# Fitting a minibinder to dephospho-CoA kinase

Dephospho-CoA kinase catalyses the last step of coenzyme A synthesis, and the version targeted here came from a Kiritimatiellaceae bacterium. The site was largely helical, with hydrophobic patches set among charged side chains.

Target sequence: MEFFVSRCFFLAVTGGIGCGKSSVLKLLQEASFETLETDRLAHQLMAKGEGLHTEMVAEFGEEILLNTGEINRSALADVIFADEQKRERLNGLMHPAVQEEMVHWMERCSEHARLVAVEVPLLYECGWQEMGWQCVMAVRADEDVVKSRLRARGWSDDQIGARIGAQWSLEEKCRLADVVIDNSGTAVDLKIKVAAWIKRMQEEIGI

The starting minibinder had 73 residues and three helices: MRRYSDMTLEELEAYIWAFLKELYESGDDEDSDFSIFEVLQLGMILVEFVRRGEISEDELRAIARRAREYLRR

Structure prediction before any mutation:
């Protein structure tokens, strides 16, 4: 899809768990990119009054709601573990809703911004690399660094292994991406790398 | 490009426990590290494992029930 190319530079930021995608996004924001975390968008789509909320209630019943009318996240776990049909139906509602709202948000940004970055944790897993990005950036870090960061968050070695294993290979994501940012070092190291990339990108697109 | 088939059943059970633990500990906190995308990702993984016959629906429900009973308070 080429409609994102007209006057706006759309960057997708992906990478492995624990590699620091949000840190990269923050640095881009400080350098005047308009930024979006798709996870926050997905959370907003689940809010009362939104189309996805209405569809989920119609499909799974009002018992998935808290007393406030918000969707009960524990009830989503019940749906996921109930049976294959319910699991597939939930995925079939969520995937296209997030994709459509991401496109809508990007179109709105293109009306007033030249530089836009979207953090998309499941970019390749969901097939969203095909959405007309000018650049796909993969954020990586050495496995021992990732494990250390996840242990500091309180994760056991089994949990770390399971979460890494639930994602596509970080090496494959890096091979498919247009640019790779290594975040194995310090925050200062990352800032230097991102700033250098921004400078090269701006020279390439003439800003 | 799919990697879900590389995951062992032991790794799947550990992932389910980690998912539910984070889900119950986060509540509805928008600032939590819990990602709604993990709901989508877990759903995709479970569809694959059940269709391959590596775990039954009864076994999935038993894992989830035991985890909820332990984690709920």
């Amino acid at each position: 899809m080429e409609f994102f190319v007209s006057r706006c530079f759309f960057l997708a930021v992906t990478g492995g768990i624990g590699c620091g995608k949000s840190s990269v996004l923050k640095l881009l924001q400080e350098a005047s990119f308009e930024t979006l975390e798709t996870d926050r968008l997905a959370h907003q789509l689940m809010a009362k009054g939104e189309g996805l909320h209405t569809e989920m209630v119609a499909e799974f019943g009002e018992e998935i709601l808290l007393n406030t009318g918000e969707i009960n996240r524990s009830a989503l776990a019940d749906v996921i573990f109930a049976d294959e049909q319910k699991r597939e139906r939930l995925n079939g509602l969520m995937h296209p809703a997030v994709q459509e709202e991401m496109v809508h948000w990007m179109e709105r940004c293109s009306e007033h911004a030249r530089l836009v970055a979207v953090e998309v944790p499941l970019l390749y897993e969901c097939g969203w690399q095909e959405m007309g990005w000018q650049c796909v950036m993969a954020v990586r870090a050495d496995e021992d660094v990732v494990k250390s960061r996840l242990r500091a968050r309180g994760w056991s070695d089994d949990q770390i292994g399971a979460r890494i294993g639930a994602q596509w290979s970080l090496e494959e994501k890096c091979r498919l991406a247009d640019v790779v940012i290594d975040n194995s070092g310090t925050a200062v190291d990352l800032k230097i790398k991102v700033a250098a990339w921004i400078k090269r990108m701006q020279e390439e697109i003439g800003i | 490009m799919r990697r879900y088939s590389d995951m062992t059943l032991e790794e799947l059970e550990a992932y389910i426990w980690a998912f539910l633990k984070e889900l119950y500990e986060s509540g509805d906190d928008e600032d939590s590290d819990f990602s709604i995308f993990e709901v989508l990702q877990l759903g995709m993984i479970l569809v694959e494992f059940v269709r391959r016959g590596e775990i039954s629906e009864d076994e999935l429900r038993a894992i989830a029930r035991r985890a909820r009973e332990y984690l709920r308070r």

All structures and effects on binding described here were computed by a prediction model, not measured in a laboratory. Each design was made from the best one so far, the current lead, and its mutations were kept only if it took over that role.

## The binder's connecting loop and central helix

The first design changed glutamate 30 to proline, and its predicted binding was judged equivalent to the starting binder's. In the loop between the first two helices, Glu30 only grazed the target's His43. Proline stayed similarly peripheral, brushing target His43 and Arg73, so there was probably little at stake.

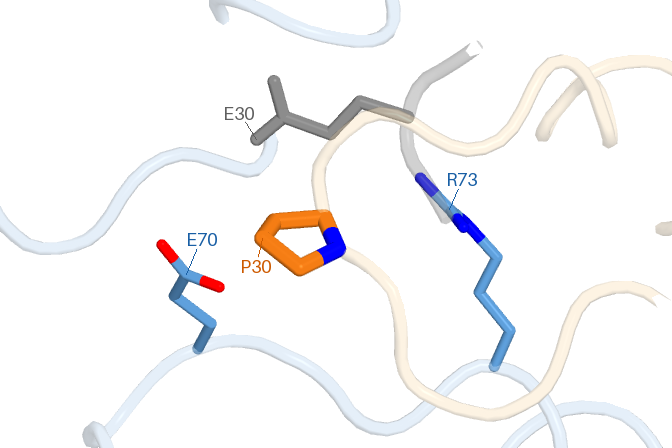
Glutamate 30 to proline near target Glu70 and Arg73, with the old binder overlaid on the new pose, the old side chain gray, the new one orange and target residues blue. Dashes in these pictures mark polar contacts in a single prediction; the text counts only contacts that most of the models share.

Carrying alanine 14 to valine and leucine 46 to alanine, the binder was impaired in predicted binding. On the first helix, Val14 added target Ala162 to an existing contact with Asp158. On the central helix, Ala46 still reached target Arg87 but lost Phe81. Uncovering that aromatic ring may have been costly, though neither mutation was tested alone.

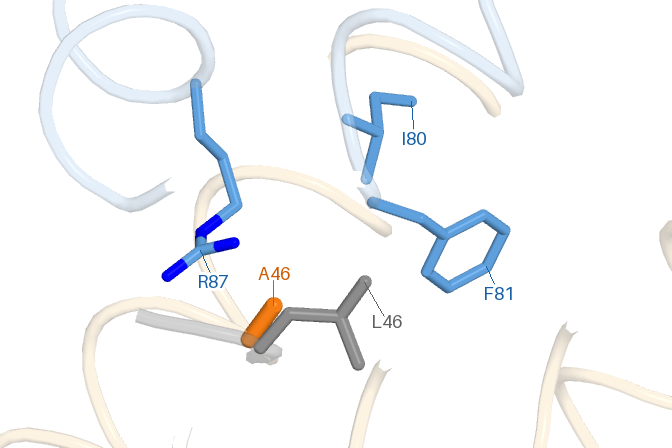
Leucine 46 to alanine beside target Ile80, Phe81 and Arg87.

Changing leucine 42 to methionine and glycine 43 to alanine yielded a binder expected to grip just as firmly as the current lead. Methionine lay against target Ile80 and Phe81 as leucine had, apparently doing the same hydrophobic job. Ala43, like the glycine, made only glancing contact.

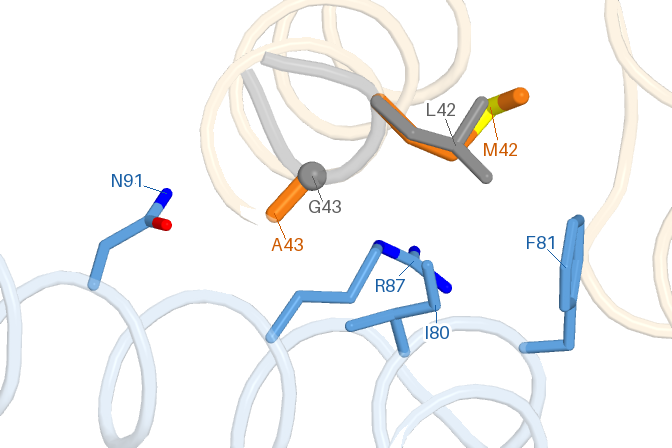
Leucine 42 to methionine and glycine 43 to alanine, with target Ile80, Phe81, Arg87 and Asn91.

## Charged contacts and the third helix

No effect on affinity was expected from glutamate 38 to aspartate together with arginine 68 to histidine. The shorter acid on the central helix preserved the salt bridge to target Arg163. On the third helix, His68 gave up the bridge to target Asp78, suggesting that this pairing was dispensable.

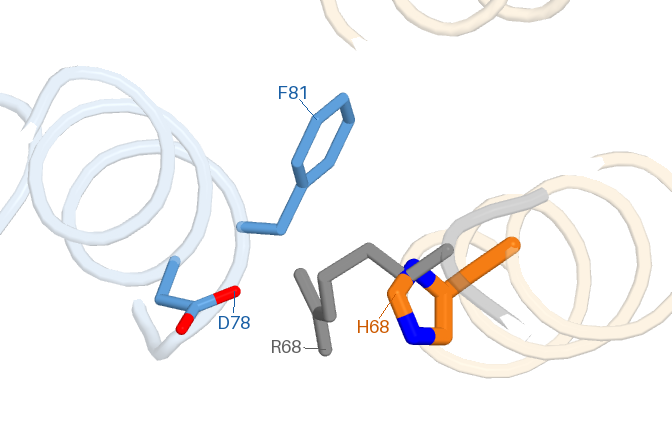
Arginine 68 to histidine near target Asp78 and Phe81.

A design combining aspartate 28 to tyrosine with leucine 60 to serine was predicted to bind far worse than the current lead. The loop's Asp28 had skimmed target Leu66 and Arg73, and the third helix's Leu60 had skimmed target Phe81 and Arg87. The variant could not be placed reliably, so its contacts offered no explanation. A bulky tyrosine might have crowded the loop, or a polar serine might have loosened the binder's fold.

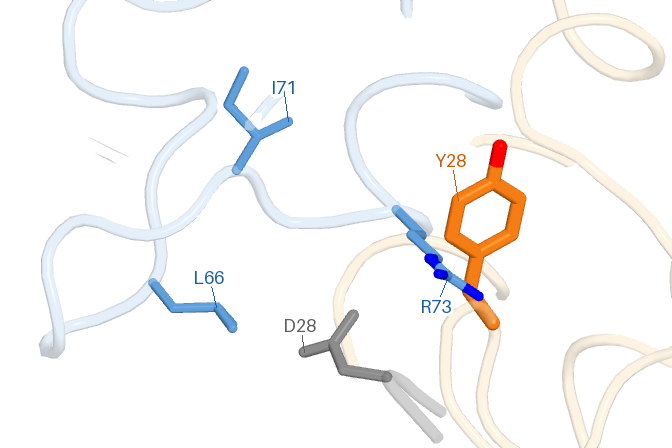
Aspartate 28 to tyrosine, overlaid on the earlier pose, near target Leu66, Ile71 and Arg73.

With glutamate 57 to aspartate, modelled binding was unchanged. Either acid at this third-helix position touched target Asp83, hydrogen-bonded to the backbone of Glu84 and formed a salt bridge with Arg87. Aspartate also avoided a close approach to the negative charge of Glu84, without evident benefit.

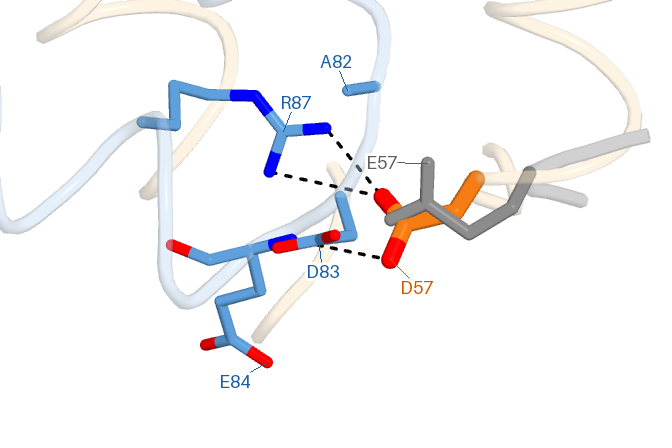
Glutamate 57 to aspartate among target Ala82, Asp83, Glu84 and Arg87.

## Around the target's Leu122, Trp168 and His43

Mutating glutamine 41 to phenylalanine gave a binder predicted to hold on as firmly as the current lead. On the central helix, the ring kept glutamine's contacts with target Leu122 and Ala166 and added Glu125 and Gln167. It could not make glutamine's hydrogen bond to the Ala166 backbone, so gains and losses may have cancelled.

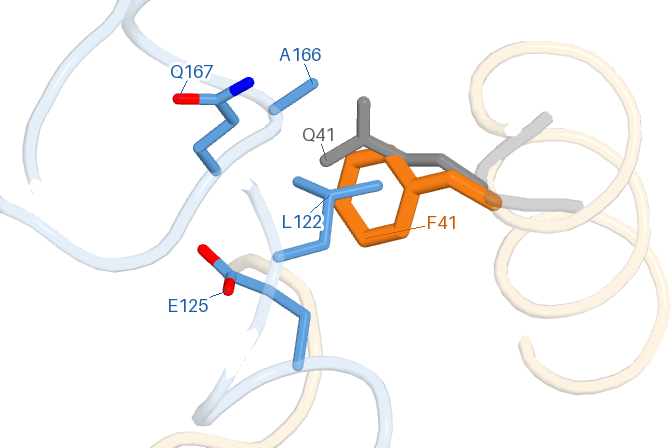
Glutamine 41 to phenylalanine with target Leu122, Glu125, Ala166 and Gln167.

Methionine 1 to histidine plus arginine 2 to glutamate had no expected effect on affinity. Met1 had brushed target Glu172, and Arg2 had rested on target Trp168. Neither replacement held a steady contact, which suggested that the tip of the binder contributed little.

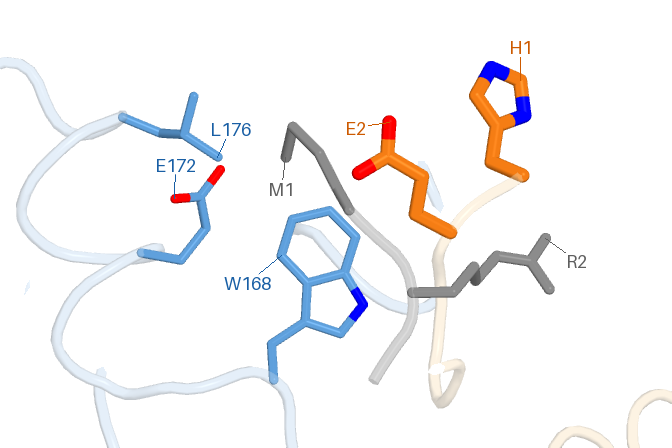
Methionine 1 to histidine and arginine 2 to glutamate near target Trp168, Glu172 and Leu176.

The glutamate 30 to leucine design was judged equivalent to the current lead in computed binding. Leucine settled against target His43, which glutamate had only grazed, but contacts elsewhere, including binder Tyr15 with target Ala162, dropped away.

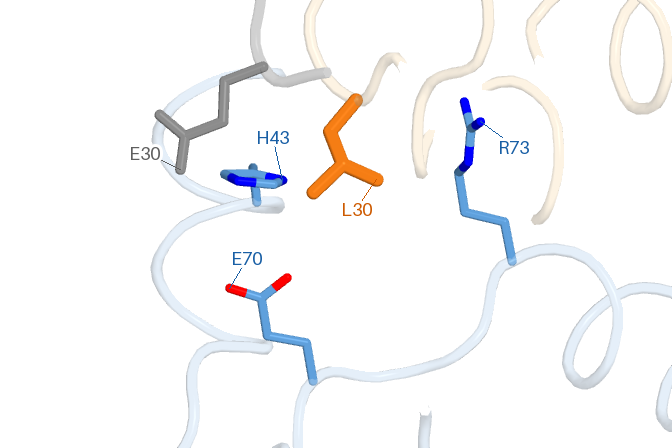
Glutamate 30 to leucine beside target His43, Glu70 and Arg73.

Carrying phenylalanine 37 to methionine, the binder improved in predicted binding and became the current lead. Near the start of the central helix, Phe37 had occupied a largely hydrophobic pocket formed by target Thr38, Ala42, Val98, Pro121, Leu122 and Trp128. Methionine let go of Pro121, kept the rest and leaned against target Asp39, while retaining the backbone hydrogen bond to it.

The flexible chain may have suited the pocket better than a rigid ring, letting the helix settle. In keeping with that idea, binder Leu40 gained contact with target His95, and binder Met44 with target Glu125.

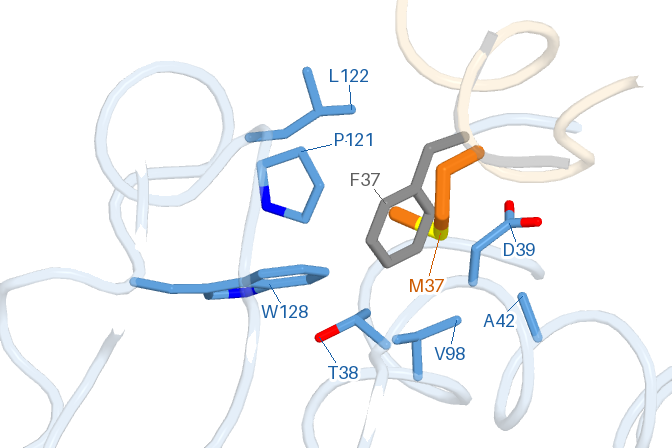
Phenylalanine 37 to methionine among target Thr38, Asp39, Ala42, Val98, Pro121, Leu122 and Trp128.

## Along the helical faces

Glutamate 25 to alanine yielded a binder expected to grip as firmly as the new Met37 lead. This first-helix glutamate had only skirted target Gln159, so little was apparently lost when alanine made no lasting contact.

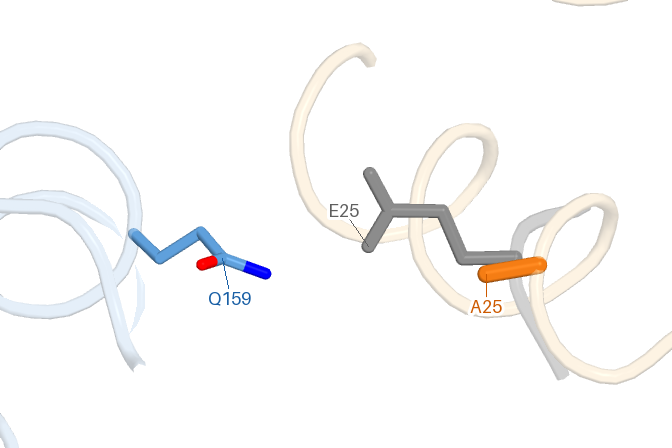
Glutamate 25 to alanine near target Gln159.

The predicted effect of glutamine 41 to glutamate with leucine 46 to alanine was strongly detrimental. Glu41 still touched target Leu122 but brought a negative charge close to target Glu125, while Ala46 again lost target Phe81. Binder Met37 also slipped away from target Ala42 and Val98. Charge repulsion and lost hydrophobic contact were both plausible causes, and this design could not separate them.

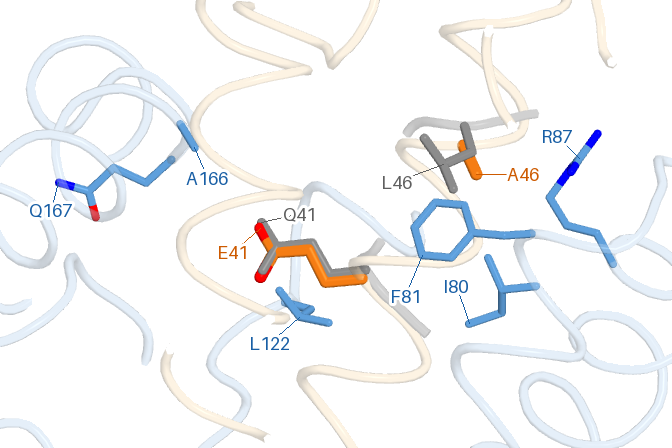
Glutamine 41 to glutamate and leucine 46 to alanine, with target Phe81, Arg87, Leu122 and Ala166.

A design with aspartate 33 to asparagine and isoleucine 36 to leucine matched the current lead in predicted binding. Asn33 brushed target Arg153 and Trp155 from a previously unengaged loop position. Leu36 reproduced isoleucine's contacts with target Ala42, His43 and Met46 and its backbone hydrogen bond to Asp39, as befitted a similar hydrophobic residue.

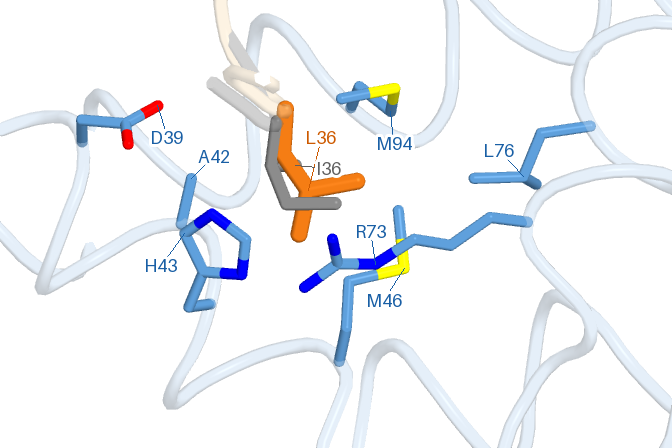
Isoleucine 36 to leucine beside target Asp39, Ala42, His43 and Met46.

With arginine 61 to lysine, modelled binding was unchanged. Both long, basic side chains could donate a hydrogen bond from the third helix to the backbone of target Ala82, which probably made them interchangeable.

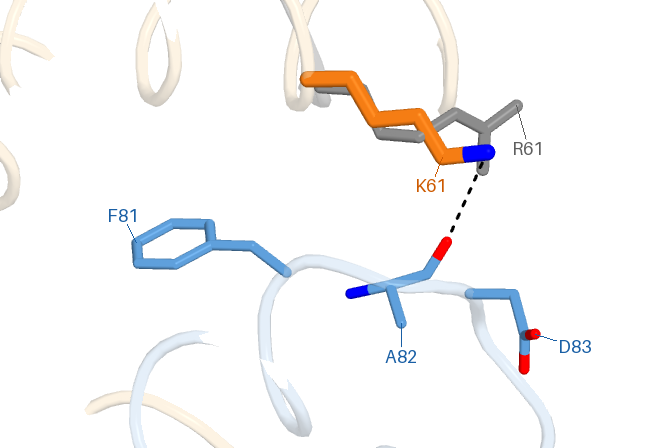
Arginine 61 to lysine near target Phe81, Ala82 and Asp83.

## Around the target's Arg73

Changing leucine 23 to phenylalanine produced a binder predicted to grip less firmly than the current lead. On the first helix, the ring kept leucine's contacts with target Arg73 and Ser74 and added Ala77. The contacts did not explain the decline, though a bulky aromatic group may have fitted this rather polar spot poorly.

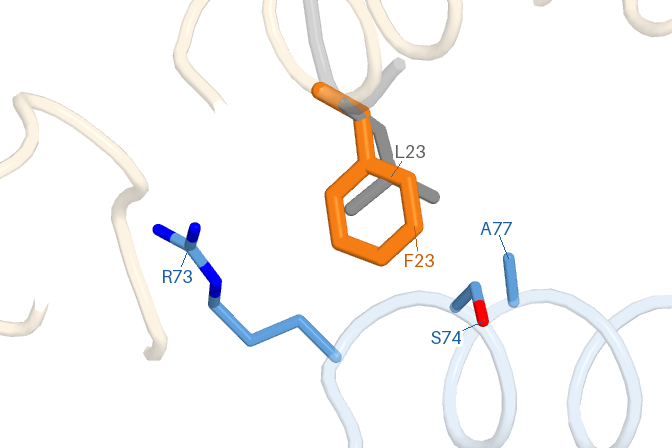
Leucine 23 to phenylalanine with target Arg73, Ser74 and Ala77.

Aspartate 28 to asparagine with glutamate 30 to proline benefited predicted affinity, and both mutations were kept. Asp28 had rested against target Leu66. Asn28 held that contact, lay against target Arg73, and hydrogen-bonded to target Asn72 and the Arg73 backbone. Pro30 only brushed Arg73 but removed a negative charge near target Glu70, and binder Ser26 gained a hydrogen bond to Arg73.

Unlike aspartate, asparagine has a side chain that can donate hydrogen bonds, a plausible source of the gain. Proline alone had made no difference in the starting binder, but asparagine was never tried alone, so the credit belonged to the pair.

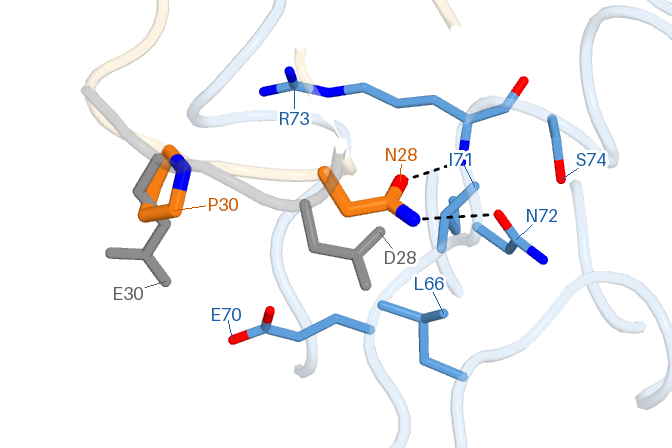
Aspartate 28 to asparagine and glutamate 30 to proline near target Leu66, Glu70, Asn72 and Arg73.

## What this target wants from a binder

The best design overall carried Asn28, Pro30 and Met37, and was predicted to bind far better than the starting binder, with a confidently modelled interface.

Final sequence: MRRYSDMTLEELEAYIWAFLKELYESGNDPDSDFSIMEVLQLGMILVEFVRRGEISEDELRAIARRAREYLRR

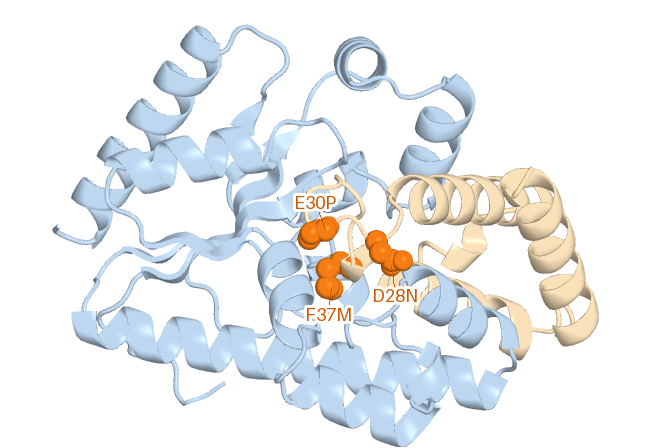
The whole final complex, with the target pale blue, the binder pale orange and side chains that differ from the start as orange spheres.

The predictions favored a central helix with a hydrophobic face, and methionine over phenylalanine at binder position 37, in the pocket lined by target Val98, Leu122 and Trp128. Binder positions 36 and 42 accepted similar hydrophobic residues, while Leu46 helped cover target Phe81. In the binder's loop, they favored a neutral hydrogen-bonding residue at 28 paired with proline at 30, facing the target's Glu70 to Arg73 stretch. Either acid served at binder positions 38 and 57, opposite target Arg163 and Arg87, and either arginine or lysine served at 61.

The predictions argued against phenylalanine at binder position 23. With less certainty, because the mutations came in pairs, they also disfavored alanine at 46, a negative charge at 41 beside target Glu125, and tyrosine at 28 combined with serine at 60.